Scientist: What is the target, and where does the binder sit?

Colleague: It is TFB5, a subunit of the general transcription and DNA repair factor IIH, from Dikarya. A nanobody sits against its strands and neighbouring helices. All structures and binding effects here are computed, with none measured.

Scientist: The target sequence is: MPKAQKGALLQCDPPQMAMVRKIDRESGHAYILEEIDDRTCLVKENKVEEIKAKVKELMDAAMGMDEDDNDDKDSDLD

The starting nanobody is: QVQLVESGGGSVQAGGSLRLSCVASGDISSITAMGWFRQAPGKEREGVAALTTGRGVTYYADSVKGRFTVSLDNAKNTVYLQMNSLKPEDTALYYCAALASTFGVLIYPEDYDYWGQGTQVTVSA

Folding the sequences together gives this model.
């Protein structure tokens, strides 16, 4: 199972890794191919832009004001 | 600050081999990944190969898989790119880059913090 050939390696610190894991879990594991260590994970190449944007949203919210843990429920995705 | 110095470029016939070196100096303890990028005339800079400095996880662009090998010598703070079975389309200016940000993607040149000056690789048919 080639780790480096099917995805993009994402470097992040432990708080960002927790955000990545949360996003992946809530999506039904749509993003992460493999967690390498506490600062590195392999994400699906076609999902990289999406998870970067979602992590940035969570980081921005944490720096300004905490959002509800229900923030991504039933949002209009259409 | 981190400084990166590439070497090993040159001219070679198709099918030949070259080995690029990149020596890192300065505050290198902050580096979490190192990569090789290339830019051919009129094209955007693209990722070629990269590895993490911790566990040594590697990435290769599809166009170089099986031909190029990236490696790291921690004792010398040097990352290498062994390029075999070179093709004319590999002709480019090759850059060494280092990622020190807490959040970045190894194939995205815009995520890398430090860059070398580049070393030219020219492959004639």
């Amino acid at each position: 199972m080639p780790k480096a050939q099917k995805g993009a390696l994402l470097q992040c610190d432990p708080p960002q890794m927790a955000m990545v894991r949360k996003i992946d879990r809530e999506s039904g594991h749509a993003y992460i191919l493999e967690e390498i260590d506490d600062r590195t994970c392999l994400v699906k190449e076609n999902k990289v832009e999406e998870i970067k944007a979602k992590v940035k949203e969570l980081m921005d919210a944490a720096m300004g004001m905490d959002e509800d843990d229900n923030d991504d429920k039933d949002s209009d995705l259409d | 600050q981190v400084q990166l110095v590439e070497s090993g470029g040159g001219s070679v016939q198709a099918g030949g081999s070259l080995r690029l070196s990149c020596v890192a100096s300065g505050d290198i303890s902050s580096i979490t990944a190192m990569g090789w990028f290339r830019q051919a005339p009129g094209k955007e800079r693209e990722g070629v190969a990269a590895l993490t400095t911790g566990r040594g996880v590697t990435y290769y662009a599809d166009s170089v898989k099986g031909r190029f090998t990236v490696s790291l010598d921690n004792a010398k703070n040097t990352v290498y790119l062994q390029m075999n079975s070179l093709k004319p389309e590999d002709t480019a200016l090759y850059y060494c880059a280092a990622l020190a940000s807490t959040f970045g993607v190894l194939i995205y040149p815009e995520d890398y913090d430090y860059w070398g000056q580049g070393t030219q690789v020219t492959v004639s048919a």

Numbering runs sequentially along each chain, without an antibody scheme. How do they meet?

Colleague: In the binder's CDR3, Gly104 and Leu106 form backbone hydrogen bonds with the target's Gln11 and Leu9, and Asp111 makes a salt bridge with its Lys52. CDR2 lies by the target's Ile36 and Asp37. Substitutions are always in the binder, and each design is compared with the working design, the best so far.

Scientist: What does methionine in place of Thr58 do?

Colleague: It performs about the same in silico. This CDR2 threonine has no stable target contact. Methionine grazes the target's Leu9 while the binder's Val57 loses contact with it, possibly an even trade. Thr58 stays.

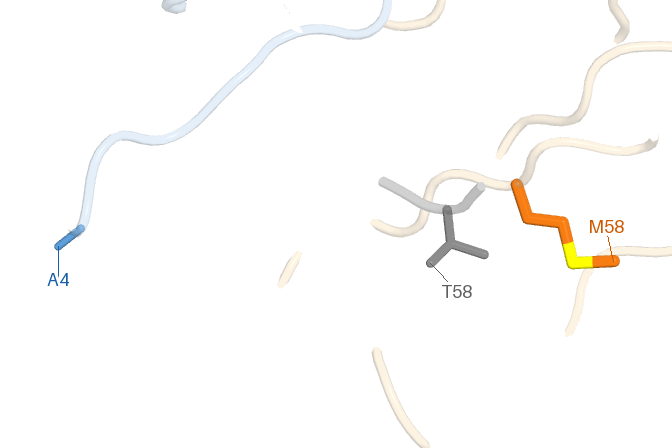
Methionine in place of Thr58 near the target's Ala4, with the old side chain gray, the new orange and the target blue. These views use one predicted model apiece and draw its polar contacts as dashes; the discussion ignores those that don't recur across predictions.

Scientist: And tyrosine in place of Arg55, with isoleucine in place of Phe103?

Colleague: That outperforms the start in silico and becomes the working design. Tyrosine keeps arginine's contact with the target's Asp37 but loses its hydrogen bond to the Ile36 backbone. Isoleucine still meets the target's Leu10, Cys12 and Val55, giving up Gln16 and Lys52. A compact side chain may suit that hydrophobic patch, though neither substitution can be credited alone.

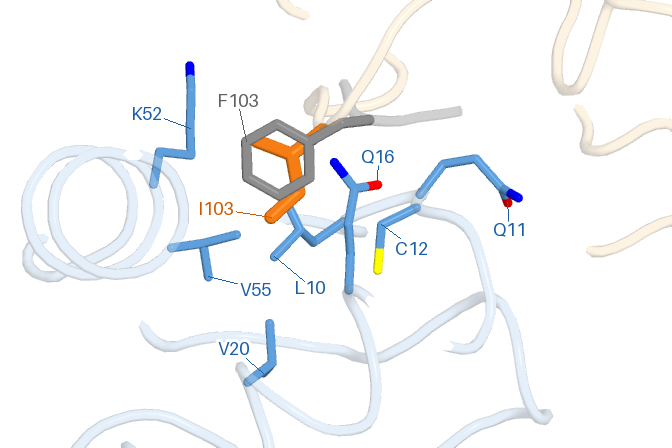
Isoleucine in place of Phe103, with target residues including Leu10, Cys12 and Val55.

Scientist: How about asparagine in place of Thr102 and glutamate in place of Asp111?

Colleague: The design underperforms badly in silico and is dropped, with no reliable binding arrangement predicted. Thr102 lightly touches the target's Gln11, Cys12 and Gln16, and Asp111 pairs with its Lys52. Glutamate keeps the charge but is longer; either substitution could be responsible.

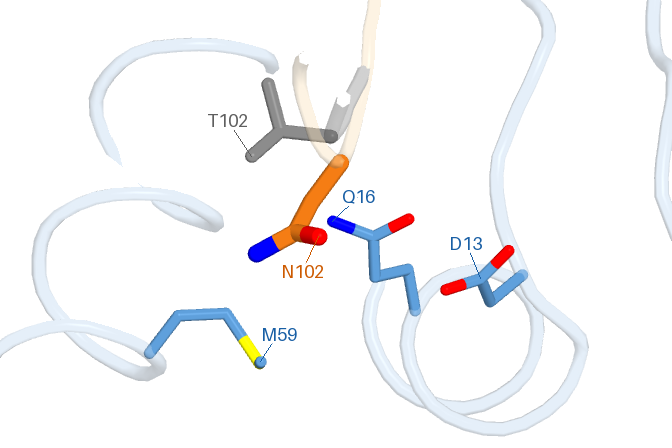
Asparagine in place of Thr102, with the target's Asp13, Gln16 and Met59.

Scientist: What about isoleucine in place of Thr52?

Colleague: It underperforms by a wide margin in silico, so threonine stays. This CDR2 residue only brushes the target's Gln11 and Thr40, yet the variant cannot be placed with confidence. A small hydroxyl-bearing side chain may suit those polar neighbours better than a larger hydrophobic one.

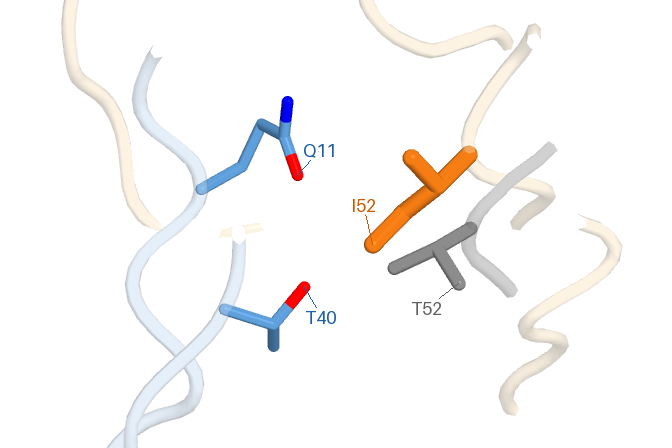
Isoleucine in place of Thr52, with the target's Gln11 and Thr40.

Scientist: Suppose we have isoleucine in place of Thr102 and phenylalanine in place of Leu106?

Colleague: In silico, the pair greatly underperforms and is discarded. Thr102 makes light contacts, while Leu106 rests against the target's Leu9 and hydrogen-bonds to its backbone. Extra bulk might disturb that pairing, but the variant's position is too uncertain to tell.

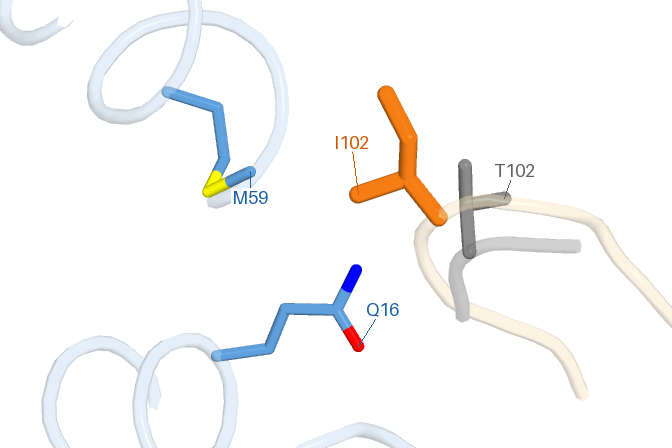
Isoleucine in place of Thr102, with the target's Gln16 and Met59.

Scientist: What happens with arginine in place of Leu99?

Colleague: It underperforms in silico, and leucine remains. This CDR3 leucine lies against the target's Gln11, whereas arginine leaves no dependable model of the complex. A long, charged side chain may be hard to accommodate there.

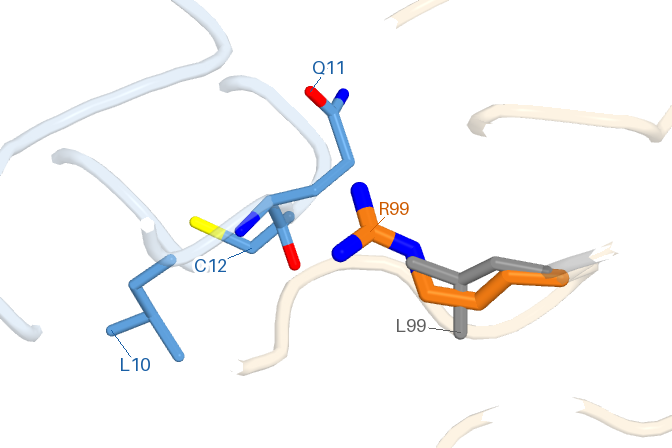
Arginine in place of Leu99, laid onto the earlier design's pose beside the target's Leu10, Gln11 and Cys12.

Scientist: And threonine in place of Asp111?

Colleague: This design underperforms severely in silico and is set aside. Threonine is uncharged and cannot reproduce the salt bridge to the target's Lys52, and no convincing placement emerges. Since nothing else changes, this suggests the aspartate helps anchor CDR3.

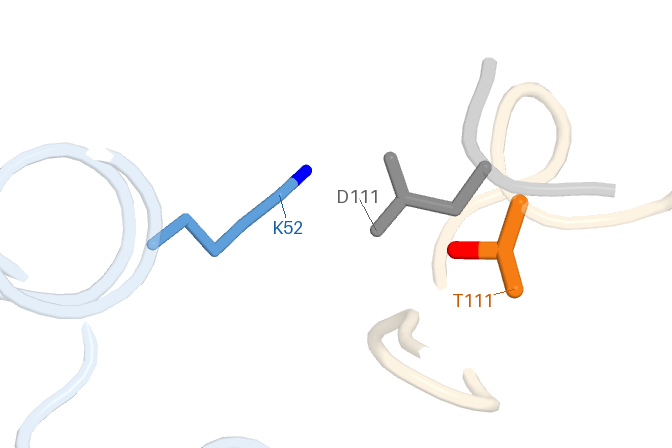
Threonine in place of Asp111, with the target's Lys52.

Scientist: How do phenylalanine in place of Tyr59 and lysine in place of Gly104 fare?

Colleague: Together they underperform heavily in silico, and neither is kept. Tyr59, in CDR2, contacts the target's Leu9, and Gly104 pairs with its Gln11 backbone. The variant has no trustworthy pose. Lysine might crowd the pairing, though the lost tyrosine hydroxyl could also matter.

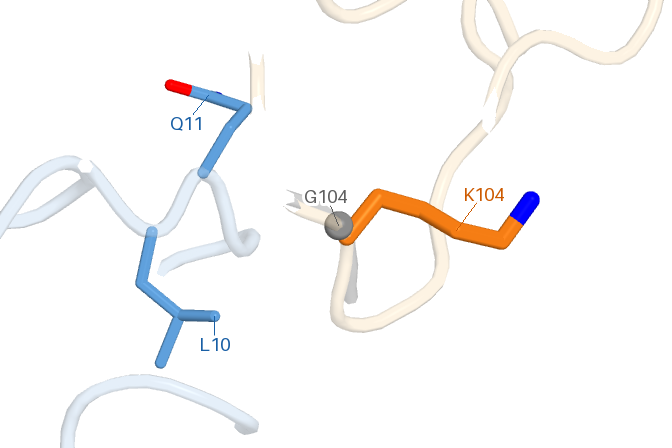
Lysine in place of Gly104, with the target's Leu10 and Gln11.

Scientist: What of serine in place of Gly54?

Colleague: It outperforms the working design in silico and takes over. Glycine has no lasting target contact, and serine just reaches the target's Arg39. Nearby, the binder's Tyr55 gains a hydrogen bond to the target's Asp38, and Val57 meets the target's Thr40. Serine, being less flexible, may settle CDR2 against this loop.

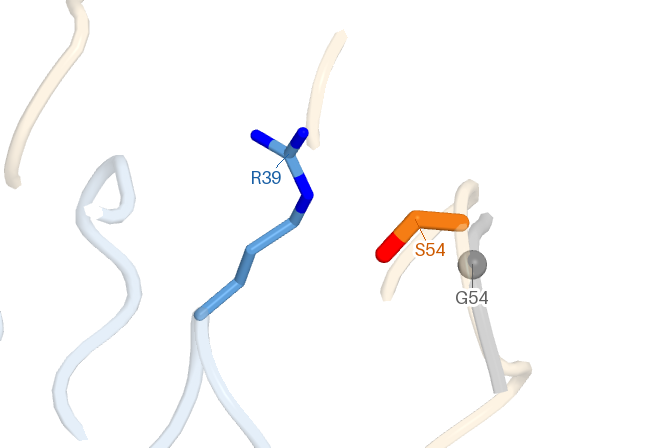
Serine in place of Gly54, with the target's Arg39.

Scientist: What does glycine in place of Tyr108 do?

Colleague: The design underperforms in silico, so tyrosine stays. Its ring covers the target's helical Val48, which glycine cannot reach. The binder's Thr52 gains contact with the target's Gln11, but Val57 loses the target's Thr40, and Thr102 its hydrogen bond to the target's Gln16. The ring may help seat the whole binder.

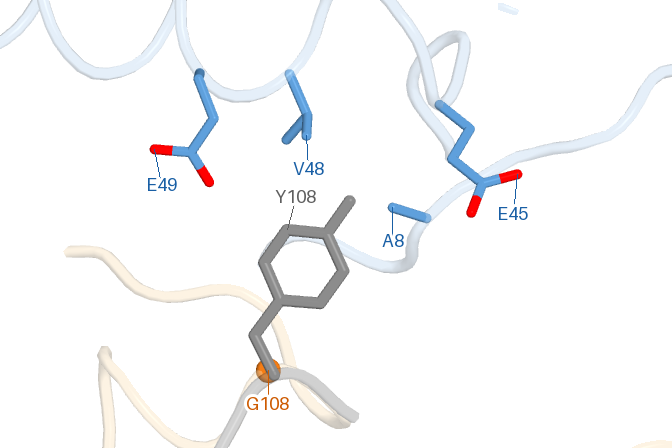
Glycine in place of Tyr108, with the target's Ala8, Glu45, Val48 and Glu49.

Scientist: Now phenylalanine in place of Ser29, methionine in place of Leu99 and glycine in place of Ala100?

Colleague: The combination outperforms in silico, and all three carry forward. Methionine lies against the target's Gln11 as leucine does, and the binder's Thr52 now presses on it too. Positions 29 and 100 make no consistent target contact before or after. Flexible, uncharged methionine may fit well, but its share is unknown.

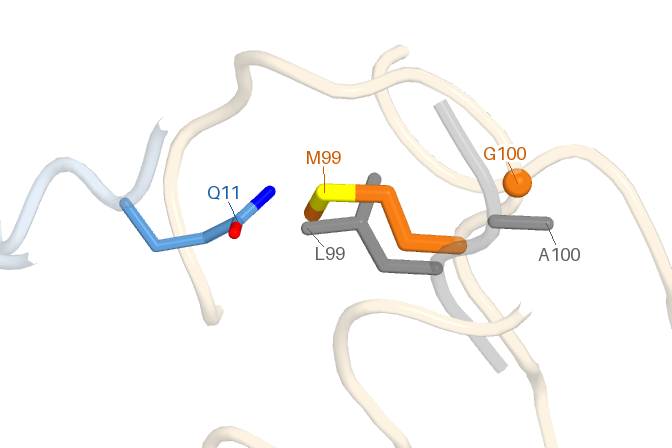
Methionine in place of Leu99 and glycine in place of Ala100, with the target's Gln11.

Scientist: What about valine in place of Gly104, with tyrosine in place of both Val105 and Asp111?

Colleague: That underperforms drastically in silico and is not kept. Gly104 pairs with the target's Gln11, Val105 contacts its Ala8, and Asp111 bridges to its Lys52. The variant finds no credible pose. Losing the charge could suffice, as Thr111 suggests, so the added bulk cannot be judged separately.

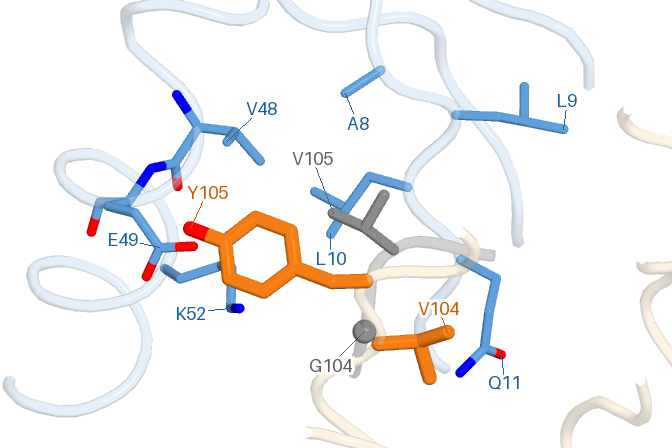
Tyrosine in place of Val105 and valine in place of Gly104, laid onto the earlier design's pose near the target's Ala8, Gln11 and Val48.

Scientist: And tryptophan in place of Tyr59, with threonine in place of Asp111?

Colleague: It substantially underperforms in silico, leaving the working design unchanged. Tyr59 touches the target's Leu9 and hydrogen-bonds to its Gly7 backbone, while Asp111 supplies the salt bridge. The new arrangement is unresolved. Thr111 does comparable harm alone, so we learn little about tryptophan.

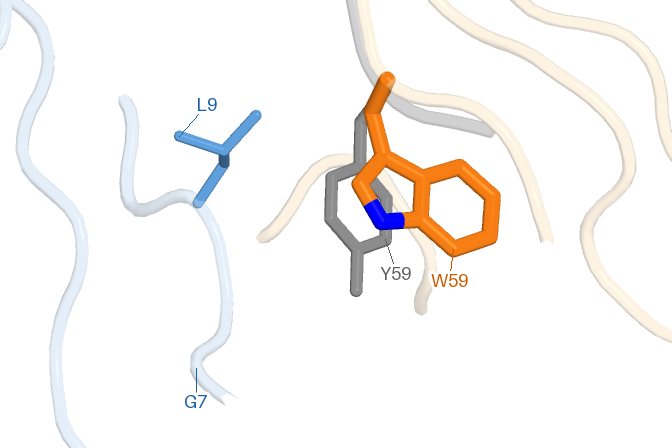
Tryptophan in place of Tyr59, with the target's Gly7 and Leu9.

Scientist: How about asparagine in place of Thr32 and glycine in place of Ile107?

Colleague: The pair outperforms by a wide margin in silico, giving a new working design. In CDR1, threonine's hydrogen bond to the target's Gln11 gives way to a faint asparagine contact, while the binder's Thr102 gains a backbone hydrogen bond to that glutamine. Neither residue at 107 steadily touches the target. Glycine might let CDR3 bend more favorably, but the contacts do not explain so large a gain.

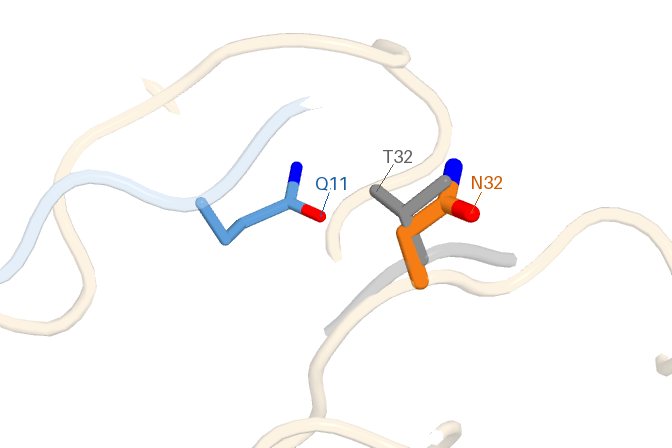
Asparagine in place of Thr32, with the target's Gln11.

Scientist: What happens with glycine in place of Val57 and tyrosine in place of Gly104?

Colleague: In silico, this design greatly underperforms and is dropped. Glycine loses valine's contacts with the target's Leu9, Ile36 and Thr40. Tyrosine keeps the backbone bond to the target's Gln11 and leans against it, and Val105 gains the target's Leu10. However, the binder's Met99 loses Gln11, and Tyr55 loses the target's Asp37 and Asp38. Both a cavity and crowding are plausible causes.

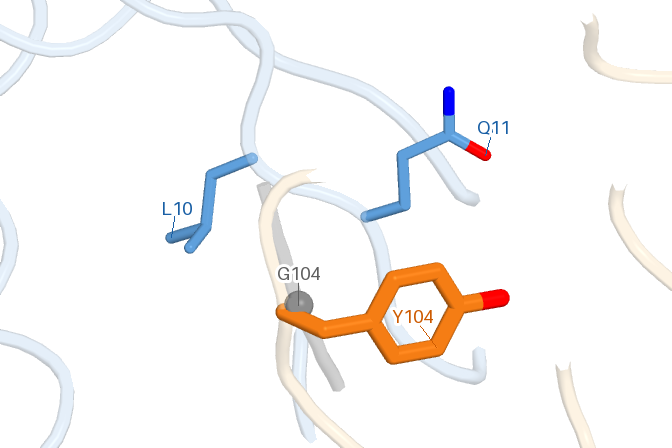
Tyrosine in place of Gly104, with the target's Leu10 and Gln11.

Scientist: And leucine in place of Thr58, with asparagine in place of Gly104?

Colleague: It underperforms sharply in silico, so neither carries forward. Leucine loses threonine's slight touch on the target's Leu9. Asparagine preserves the backbone bond to the target's Gln11, but the binder shifts. Its Met99 and Ser101 lose their hold on Gln11, and Tyr55 its bond to the target's Asp38. Since position 58 tolerates methionine, a side chain at 104 is the likelier cause, though it is never tested alone.

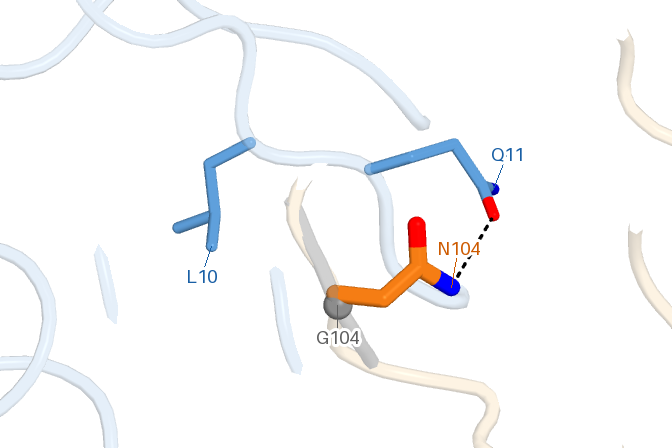
Asparagine in place of Gly104, with the target's Leu10 and Gln11.

Scientist: What about glycine in place of Ser54 and serine in place of Thr102?

Colleague: These underperform in silico and are not adopted. Glycine gives up the light contact with the target's Arg39. Ser102 retains the hydrogen bonds to the target's Gln11, Asp13 and Gln16 but no longer nestles against Asp13, and the binder's Val105 loses the target's Val48. Threonine's methyl may help, although undoing the favorable Ser54 could explain the decline.

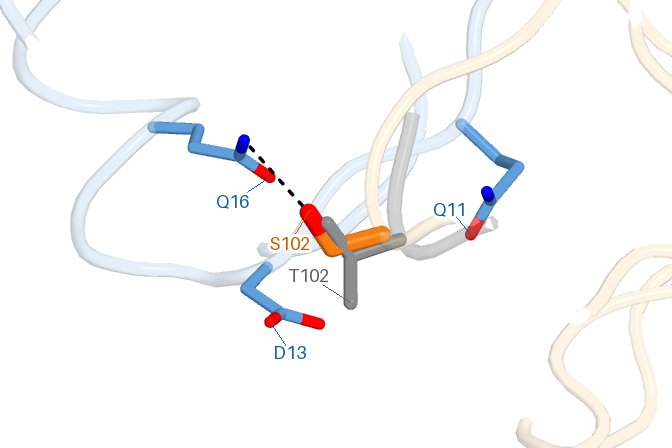
Serine in place of Thr102, with the target's Gln11, Asp13 and Gln16.

Scientist: Which design is best overall?

Colleague: The one combining Phe29, Asn32, Ser54, Tyr55, Met99, Gly100, Ile103 and Gly107. It far outperforms the start in silico, with a confidently predicted interface.

Its sequence is: QVQLVESGGGSVQAGGSLRLSCVASGDIFSINAMGWFRQAPGKEREGVAALTTSYGVTYYADSVKGRFTVSLDNAKNTVYLQMNSLKPEDTALYYCAAMGSTIGVLGYPEDYDYWGQGTQVTVSA

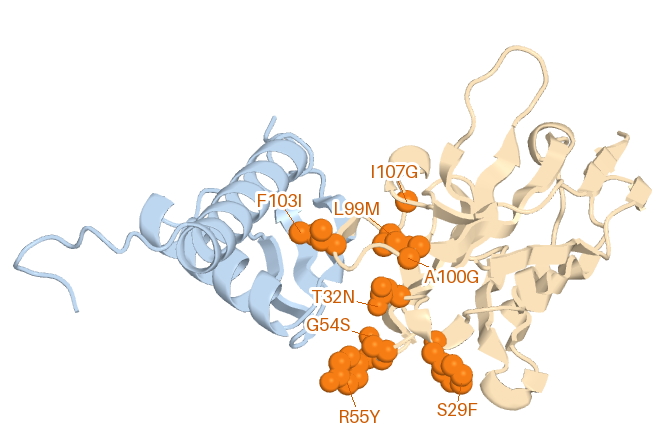
The final complex, with the target pale blue, the binder pale orange and side chains that differ from the start as orange spheres.

Scientist: So what does this target want from a binder?

Colleague: The predictions favor a CDR3 whose backbone pairs with the target's Leu9, Gln11 and Asp13, through Leu106, Gly104 and Thr102. They favor compact hydrophobic Ile103 against the target's Leu10, Cys12 and Val55, uncharged Met99 beside its Gln11, Val105 and aromatic Tyr108 over its Val48, and acidic Asp111 facing its Lys52. In CDR2, they favor small polar residues at 52 and 54, Tyr55 along the target's Asp37 to Arg39, and hydrophobic Val57 against its Leu9 and Ile36.

Single substitutions argue against isoleucine at binder position 52, arginine at 99, glycine at 108 and threonine at 111. Replacing Thr102 or Gly104 also looks unfavorable, though that evidence comes only from combined substitutions.